# Minibinder variants against a Sphingomonadales phage tail protein

The target was a phage tail protein from Sphingomonadales, or possibly one domain of it.

Target sequence: MSSNPITVPSGYATAFAIGFADAASGNLSIVDSGRPLPVSPIRAAASAPLTGSTAASGTFGPFTPIPERPVFISLSGTWQGTVSLRRSLDGGQTLLPLTLGGQAWATFSANACEPLWEEHEDGATLFLAVTLTSGTVSYRLSQ

Starting minibinder sequence: LNAEEKEEISEEIEILMKMIQMLMKILDELRNSPDYDENRGERMFVYKQIFVLMRMLIEAEKEKAQ

Co-folded model of the target and the binder:
């Protein structure tokens, strides 16, 4: 179906219309109050979450964060010890502790559900350093 | 940038770091509170403010390096 023409009065400022190609019909469709511009919010594919459960100390990862999106941690279970976030720029060969405002950041000694980090550098990966004195911790990093 | 402009940016950076440190103290109190499950909204708000300040800090460091 053709769209309706747009009419402007003489002595009037030039008007513009926006249209899109309708994939089903192949016709040009003009955006108006009854035919709004079709948009799909593009949500970047979520990084695969880092999940697991451990009764032993260790380092777990990588988790590859999408920059400028919060990273969430969930810790659960019955455990004693610490869980700390580590950051690497070389694929996990060097793991560095995180600081924020000059102080240590993202170290947990109890269960938690927190949006603990937001990455701003391409190529960064995150790891969990788990030190257990007892029990089993279940962990999840996600976005 | 001249020396005066770099000094102003350095002062901004120091203020941003102190604000982040203060928010981290508030966050630590919320995380260790017996109201942990109830104060999730407050923790989310504080995290959001920290991330905003971290972005500002990153931009200020870039400006200073020019």
């Amino acid at each position: 179906m053709s769209s309706n023409p747009i009419t402007v009065p003489s002595g009037y400022a030039t008007a513009f219309a926006i249209g899109f190609a309708d994939a089903a019909s192949g016709n040009l469709s003009i955006v108006d109050s009854g035919r709004p511009l079709p948009v799909s919010p593009i949500r970047a594919a979520a990084s695969a979450p880092l999940t697991g459960s451990t009764a032993a100390s260790g380092t777990f990862g990588p988790f590859t964060p999408i920059p400028e999106r919060p990273v969430f941690i969930s810790l659960s279970g019955t455990w004693q010890g610490t869980v700390s976030l580590r950051r690497s720029l070389d694929g996990g060969q060097t793991l560095l502790p995180l600081t924020l405002g000059g102080q240590a950041w993202a170290t947990f000694s109890a269960n938690a559900c927190e949006p603990l980090w937001e990455e701003h550098e391409d190529g960064a990966t995150l790891f969990l350093a788990v030190t257990l004195t007892s029990g089993t911790v279940s962990y999840r990093l996600s976005q | 940038l001249n020396a005066e402009e770099k000094e102003e940016i350095s002062e901004e950076i120091e203020i941003l770091m102190k604000m982040i440190q203060m928010l981290m103290k508030i966050l630590d109190e919320l995380r260790n509170s017996p109201d942990y499950d109830e104060n999730r909204g407050e923790r989310m708000f504080v995290y959001k403010q920290i991330f905003v300040l971290m972005r500002m800090l990153i931009e200020a460091e870039k400006e200073k390096a020019q």

All structures and outcomes below were predicted by computation, and none was confirmed by experiment.

## The second helix and the loop before it

The binder substitution Met54→Asn enhanced predicted affinity for the target. From the second helix, methionine had lain against target Leu100, Trp117 and Glu118, whereas asparagine touched only Leu100. Among other shifts, binder Arg55 moved its salt bridge from target Glu118 to Glu68. A smaller polar side chain may sit more easily beside the charged Glu118, and this design became the running best.

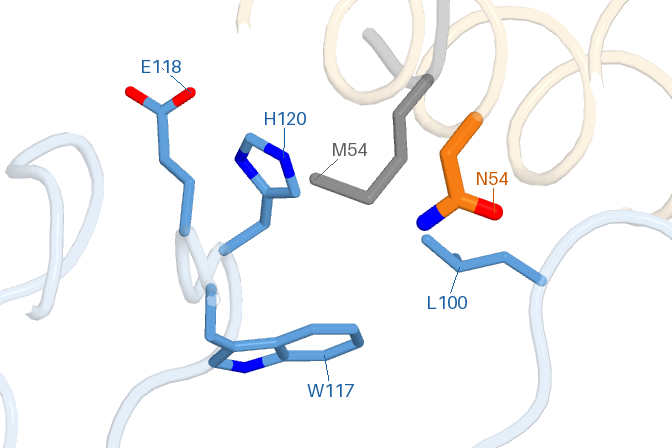
Met54→Asn, with the old side chain in gray, the new one in orange, and target Leu100, Trp117, Glu118 and His120 in blue. In every panel, a dashed line is a polar contact in that particular model; the discussion ignores those that don't recur across predictions.

Given Asp35→Asn, expected binding was essentially unaltered. Neither side chain made a lasting target contact from this binder loop, which probably explains why removing the charge mattered little. The mutation was not kept.

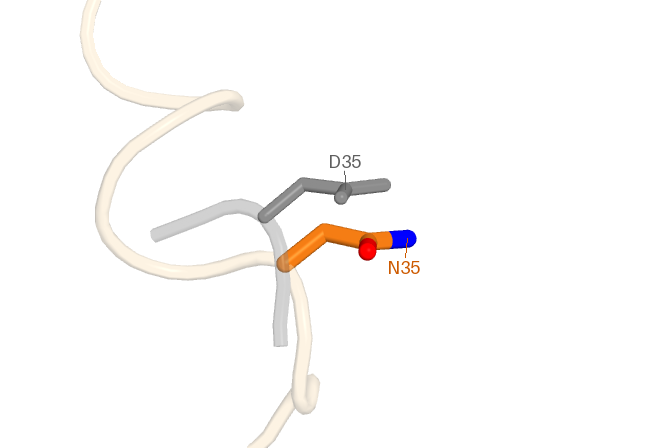
Asp35→Asn, with no target residue near enough to be drawn.

There was reason to expect weaker binding from Phe51→Leu. The aromatic ring had spanned target Trp105 and the stretch from Pro115 to Glu118, but leucine only grazed Glu118. Other second-helix residues gained contacts, while the first helix lost some with target Leu100 and Gly101. Leucine seemed too small to cover this surface, and Phe51 stayed.

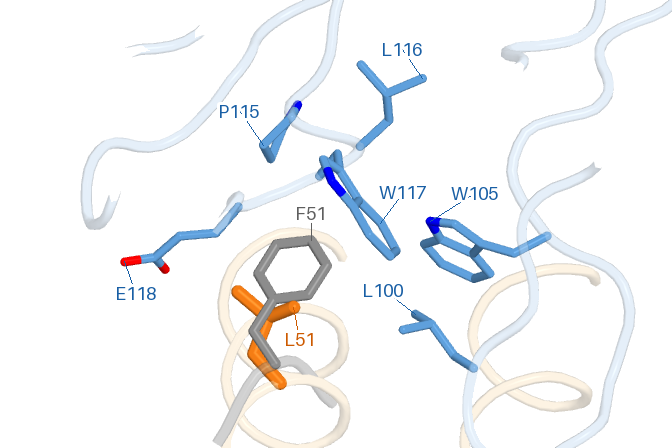
Phe51→Leu beside target Leu100, Trp105 and Pro115 through Glu118.

Against the target, Lys48→Ala made for a better predicted binder. Lysine had formed a salt bridge with target Glu118. Alanine made no persistent contact, and binder Arg55 regained its own bridge to that glutamate, suggesting that the two basic residues had competed for it. Ala48 joined Asn54 in the running best.

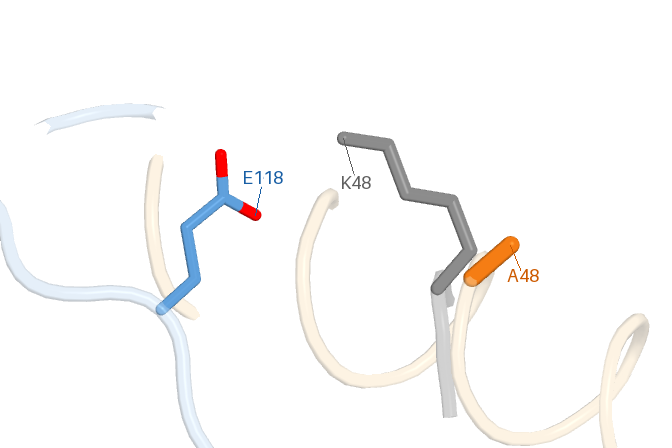
Lys48→Ala beside target Glu118.

The Asn54→Tyr substitution sharply reduced predicted affinity. Asparagine had rested against target Leu100, but the tyrosine variant could not be placed reliably on the target. Together with the methionine comparison, this suggested that position 54 disfavors bulk.

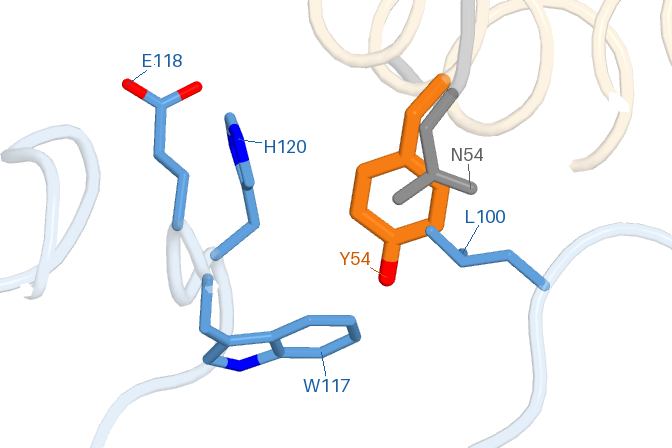
Asn54→Tyr near target Leu100, Trp117, Glu118 and His120.

Given Phe51→Leu again, now alongside Ala48, expected binding was greatly diminished. Phenylalanine had covered target Pro115 through Glu118, and with leucine no dependable complex emerged. The broad ring appeared to matter with either side chain at binder position 48.

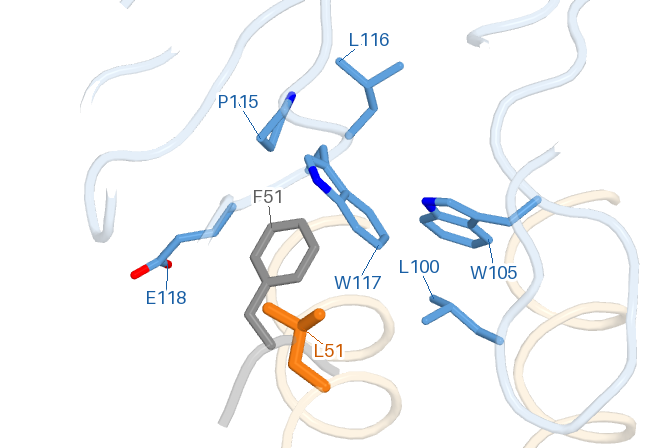
Phe51→Leu with target Trp105, Pro115, Leu116, Trp117 and Glu118.

## Around target Cys113, Glu114 and Pro115

Tyr36→Lys + Phe51→Lys gave reason to expect much weaker binding. Binder Tyr36, early in the second helix, had leaned on target Glu114 and hydrogen-bonded to it and to the Cys113 backbone. Binder Phe51 had covered the largely nonpolar stretch that follows. With flexible, charged lysines replacing both rings, the binding mode became uncertain, and the loss could not be assigned to either mutation alone.

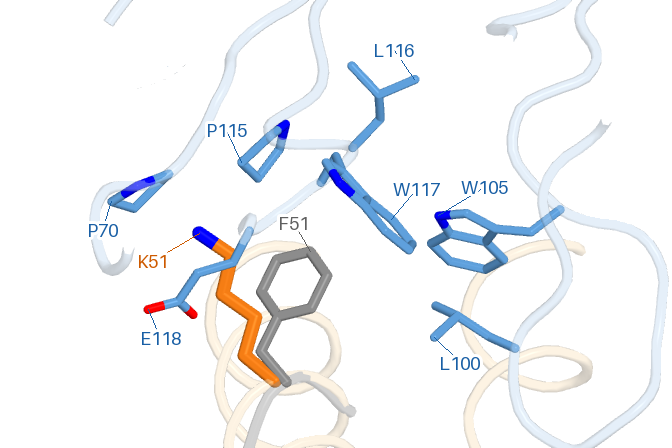
Phe51→Lys laid onto the earlier design's pose, near target Trp105 and Pro115 through Glu118.

Tyr36→Pro + Arg40→Gln made for a far worse predicted binder. Proline kept none of the tyrosine's contacts with target Cys113 and Glu114, and binder position 40 had no stable target contact before or after. Losing the tyrosine was the likelier cause, although the mutations were not separated.

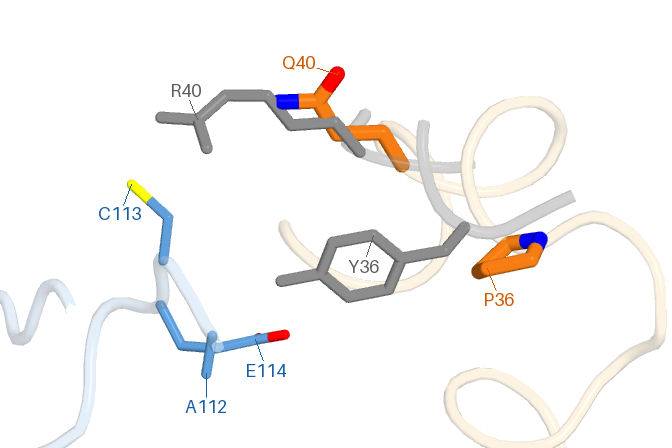
Tyr36→Pro + Arg40→Gln near target Ala112, Cys113 and Glu114.

The double substitution Gln21→Thr + Tyr36→Phe greatly reduced computed affinity, leaving no trustworthy bound structure. Gln21, in the binder's first helix, had hydrogen-bonded to the target Gly101 backbone and touched Gln103. Threonine has a shorter reach, and phenylalanine lacks the tyrosine hydroxyl, so lost hydrogen bonds at either site could have been responsible.

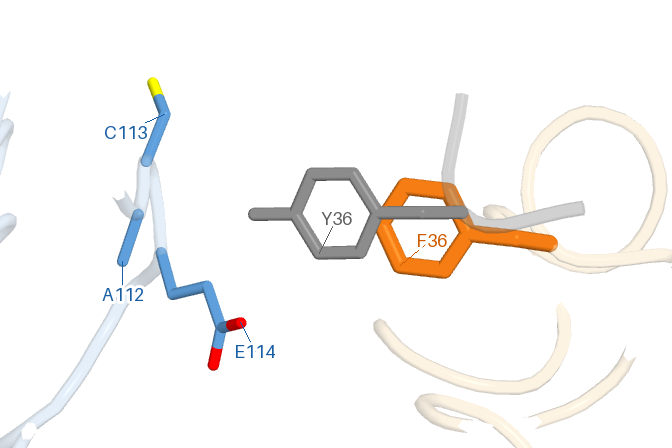
Tyr36→Phe beside target Ala112, Cys113 and Glu114.

With Met44→Gln, binding was expected to stay about the same. Methionine had rested on target Pro115, which glutamine only brushed, so this second-helix contact seemed to contribute little. The running best retained Met44.

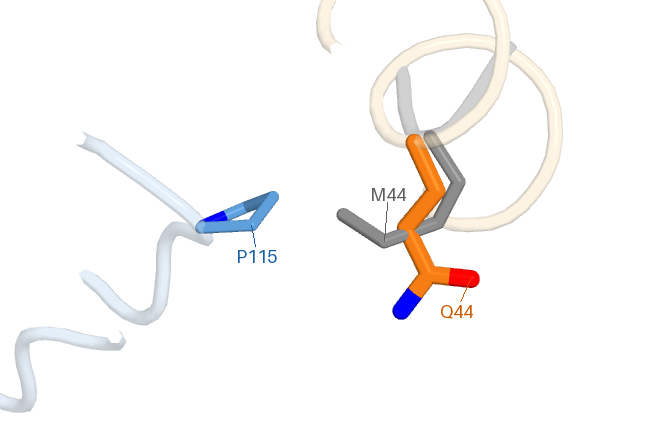
Met44→Gln beside target Pro115.

## The first helix and the target loops

There was reason to expect that Met17→Lys weakened binding. Both side chains lay against target Gly101, so the contacts did not explain the decline. One possibility was that the new charge found no partner on this glycine-rich loop.

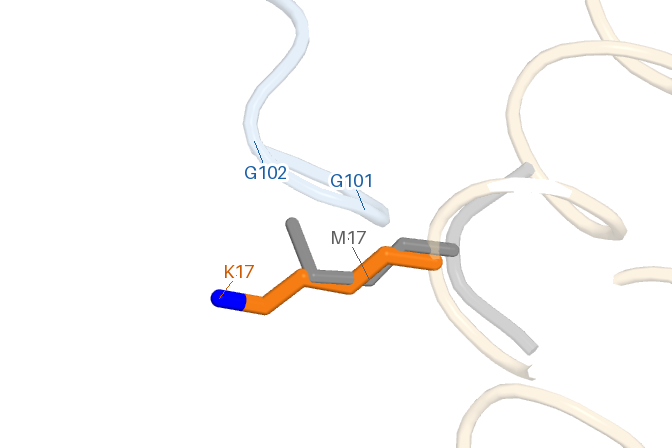
Met17→Lys beside target Gly101 and Gly102.

Against the target, Ile20→Lys made for a much worse modelled binder. Isoleucine had fitted against target Leu100 and Gly101, whereas the lysine variant had no well-defined placement. A charged group was probably ill suited to this nonpolar contact.

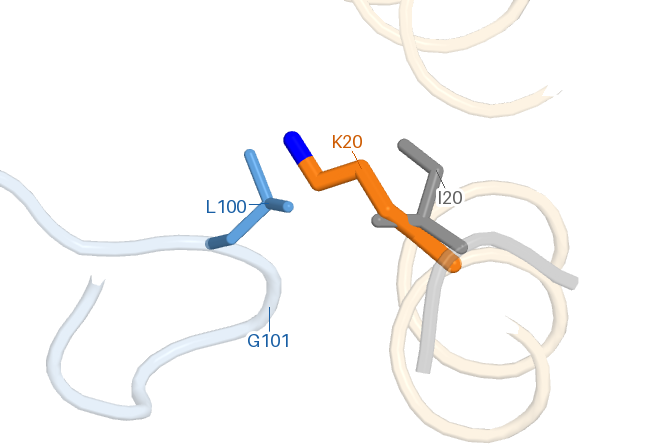
Ile20→Lys beside target Leu100 and Gly101.

The double substitution Arg31→Met + Val52→Ala enhanced predicted affinity. Late in the first helix, methionine touched target Phe108 and Glu114 just as arginine had, while position 52 in the second helix had no lasting target contact in either form. Methionine may suit the face of Phe108 better, but the contacts did not account for the gain and neither mutation was tested alone. Both entered the running best.

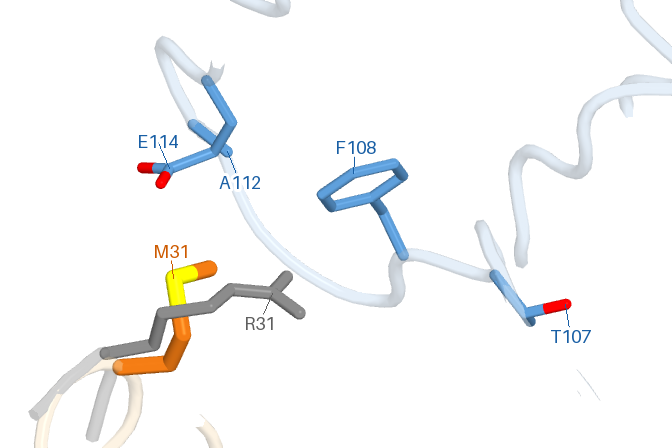
Arg31→Met near target Thr107, Phe108, Ala112 and Glu114.

## The target glutamates and their neighbors

Given Tyr47→Asp, expected binding was severely diminished. From the middle of the second helix, tyrosine had contacted target Trp105, Glu114 and Pro115 and hydrogen-bonded to Glu114. The variant gave no reliable complex, plausibly because aspartate removed the ring and brought a negative charge toward the glutamate.

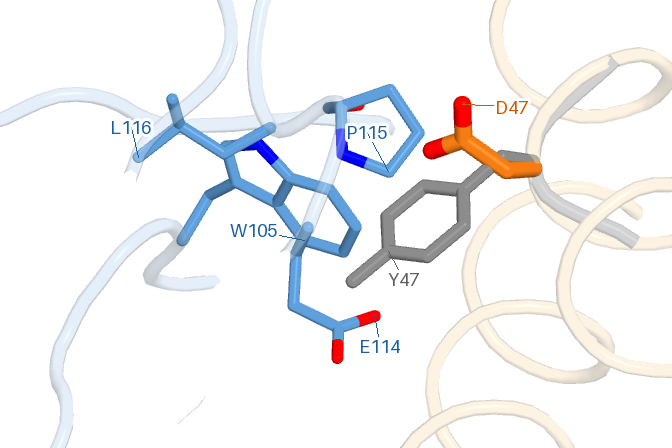
Tyr47→Asp laid onto the earlier design's pose, with target Trp105, Glu114, Pro115 and Leu116.

Arg43→Asn gave reason to expect far weaker binding. Arginine had formed a salt bridge with target Glu114, which a short, neutral asparagine cannot reproduce. The variant's position on the target was unresolved, consistent with this charge pair helping to anchor the second helix.

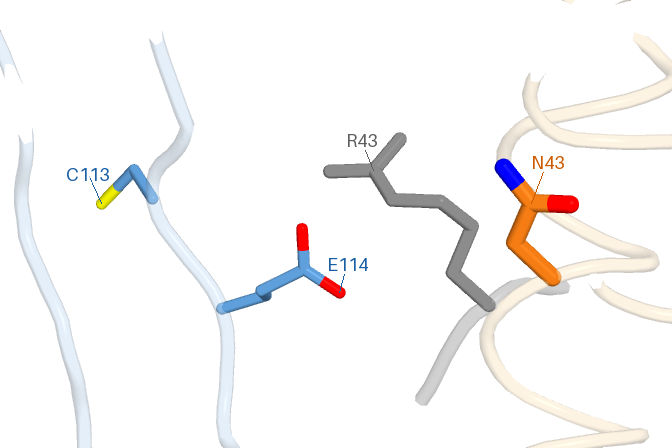
Arg43→Asn near target Cys113 and Glu114.

Arg55→Val made for a much poorer predicted binder. Arginine had paired with target Glu118 and lain against His120, and no convincing bound arrangement emerged without it. Valine lacks the charge for the first interaction and probably lacked the reach for the second.

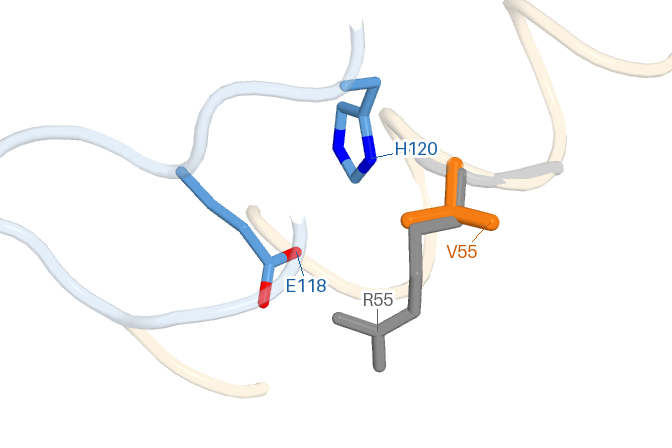
Arg55→Val laid onto the earlier design's pose, with target Glu118 and His120.

The Tyr36→Glu substitution strongly reduced computed affinity. The hydrogen bonds to target Cys113 and Glu114 gave way to a negative charge close to Glu114, and binder Met31 lost contact with target Phe108. Repulsion probably compounded the loss of the tyrosine. Unlike the earlier paired mutations, this design isolated position 36 as sensitive.

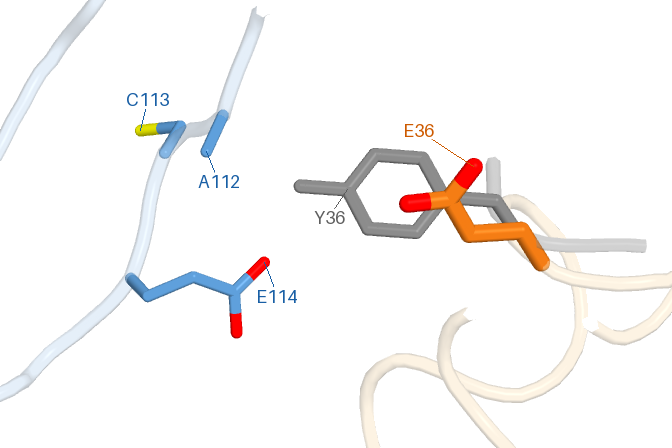
Tyr36→Glu beside target Ala112, Cys113 and Glu114.

Given Tyr47→Phe, binding was expected to diminish. The ring still met target Trp105 and Pro115 and now reached Leu116 and Trp117, but its hydrogen bond and packing with Glu114 disappeared. Among other changes, binder Tyr36 lost its bond to the target Cys113 backbone. The milder decline than with aspartate suggested that the ring did part of the work, with the hydroxyl helping to align the interface.

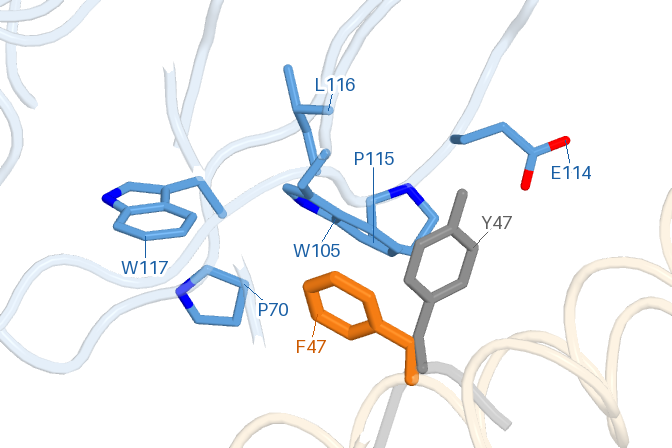
Tyr47→Phe among target Trp105, Glu114, Pro115, Leu116 and Trp117.

## Target Leu100 and His120

There was reason to expect much weaker binding from Ile20→Leu + Ile58→Leu. Binder Leu20 still touched target Leu100 and Gly101, and binder Leu58 still touched target His120, although binder Gln21 lost contact with target Gln103. So small a change hardly explained the size of the decline. The branching of isoleucine may have fitted better at one or both sites.

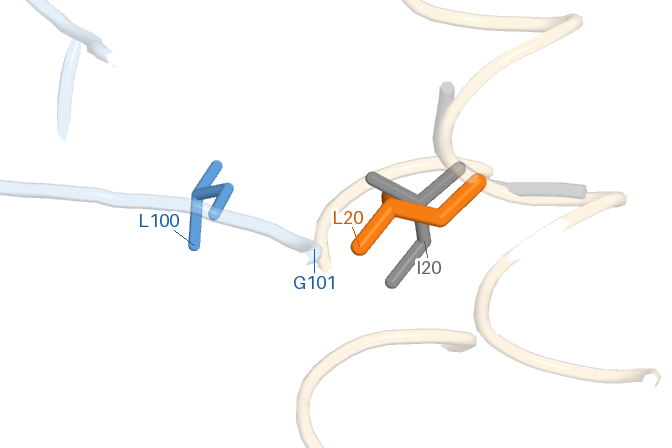
Ile20→Leu beside target Leu100 and Gly101.

## The whole interface

The best design overall carried Arg31→Met + Lys48→Ala + Val52→Ala + Met54→Asn. It was predicted to bind far better than the starting minibinder, and its interface was modelled with confidence.

Final sequence: LNAEEKEEISEEIEILMKMIQMLMKILDELMNSPDYDENRGERMFVYAQIFALNRMLIEAEKEKAQ

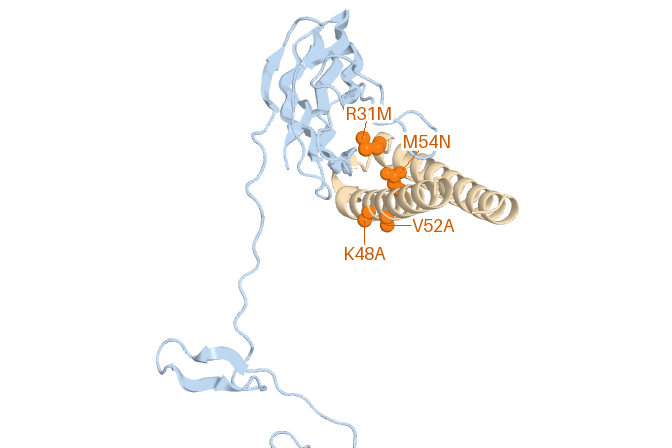
The final complex, with the target in pale blue, the binder in pale orange, and side chains that differ from the start as orange spheres.

The predictions favored a binder that met the target's Cys113 to Glu118 stretch with aromatic rings and well-placed polar groups. Binder Tyr36 and Tyr47 supplied both packing and hydrogen bonds at target Glu114, where binder Arg43 added a salt bridge. Binder Phe51 covered target Pro115 through Glu118, and binder Arg55 reached target Glu118 and His120. On the first helix, nonpolar Met17 and Ile20 were preferred over lysine against the target's Leu100 and Gly101 loop. Binder Gln21 and Ile58 were changed only in paired mutations, and Met24 and Leu27, which contacted target Trp105, were never varied, so their individual contributions remained open.

The predictions also favored a compact asparagine at binder position 54, alanine over a potentially competing lysine at 48, and Met31 together with Ala52. Positions 35 and 44 tolerated neutral amides. They weighed against acidic residues near target Glu114, bulk at binder position 54, and removal of the interface's aromatic rings or salt-bridging arginines. Even Tyr47→Phe and the paired exchange of isoleucine for leucine carried a predicted cost, so chemical similarity was no assurance of an equal fit.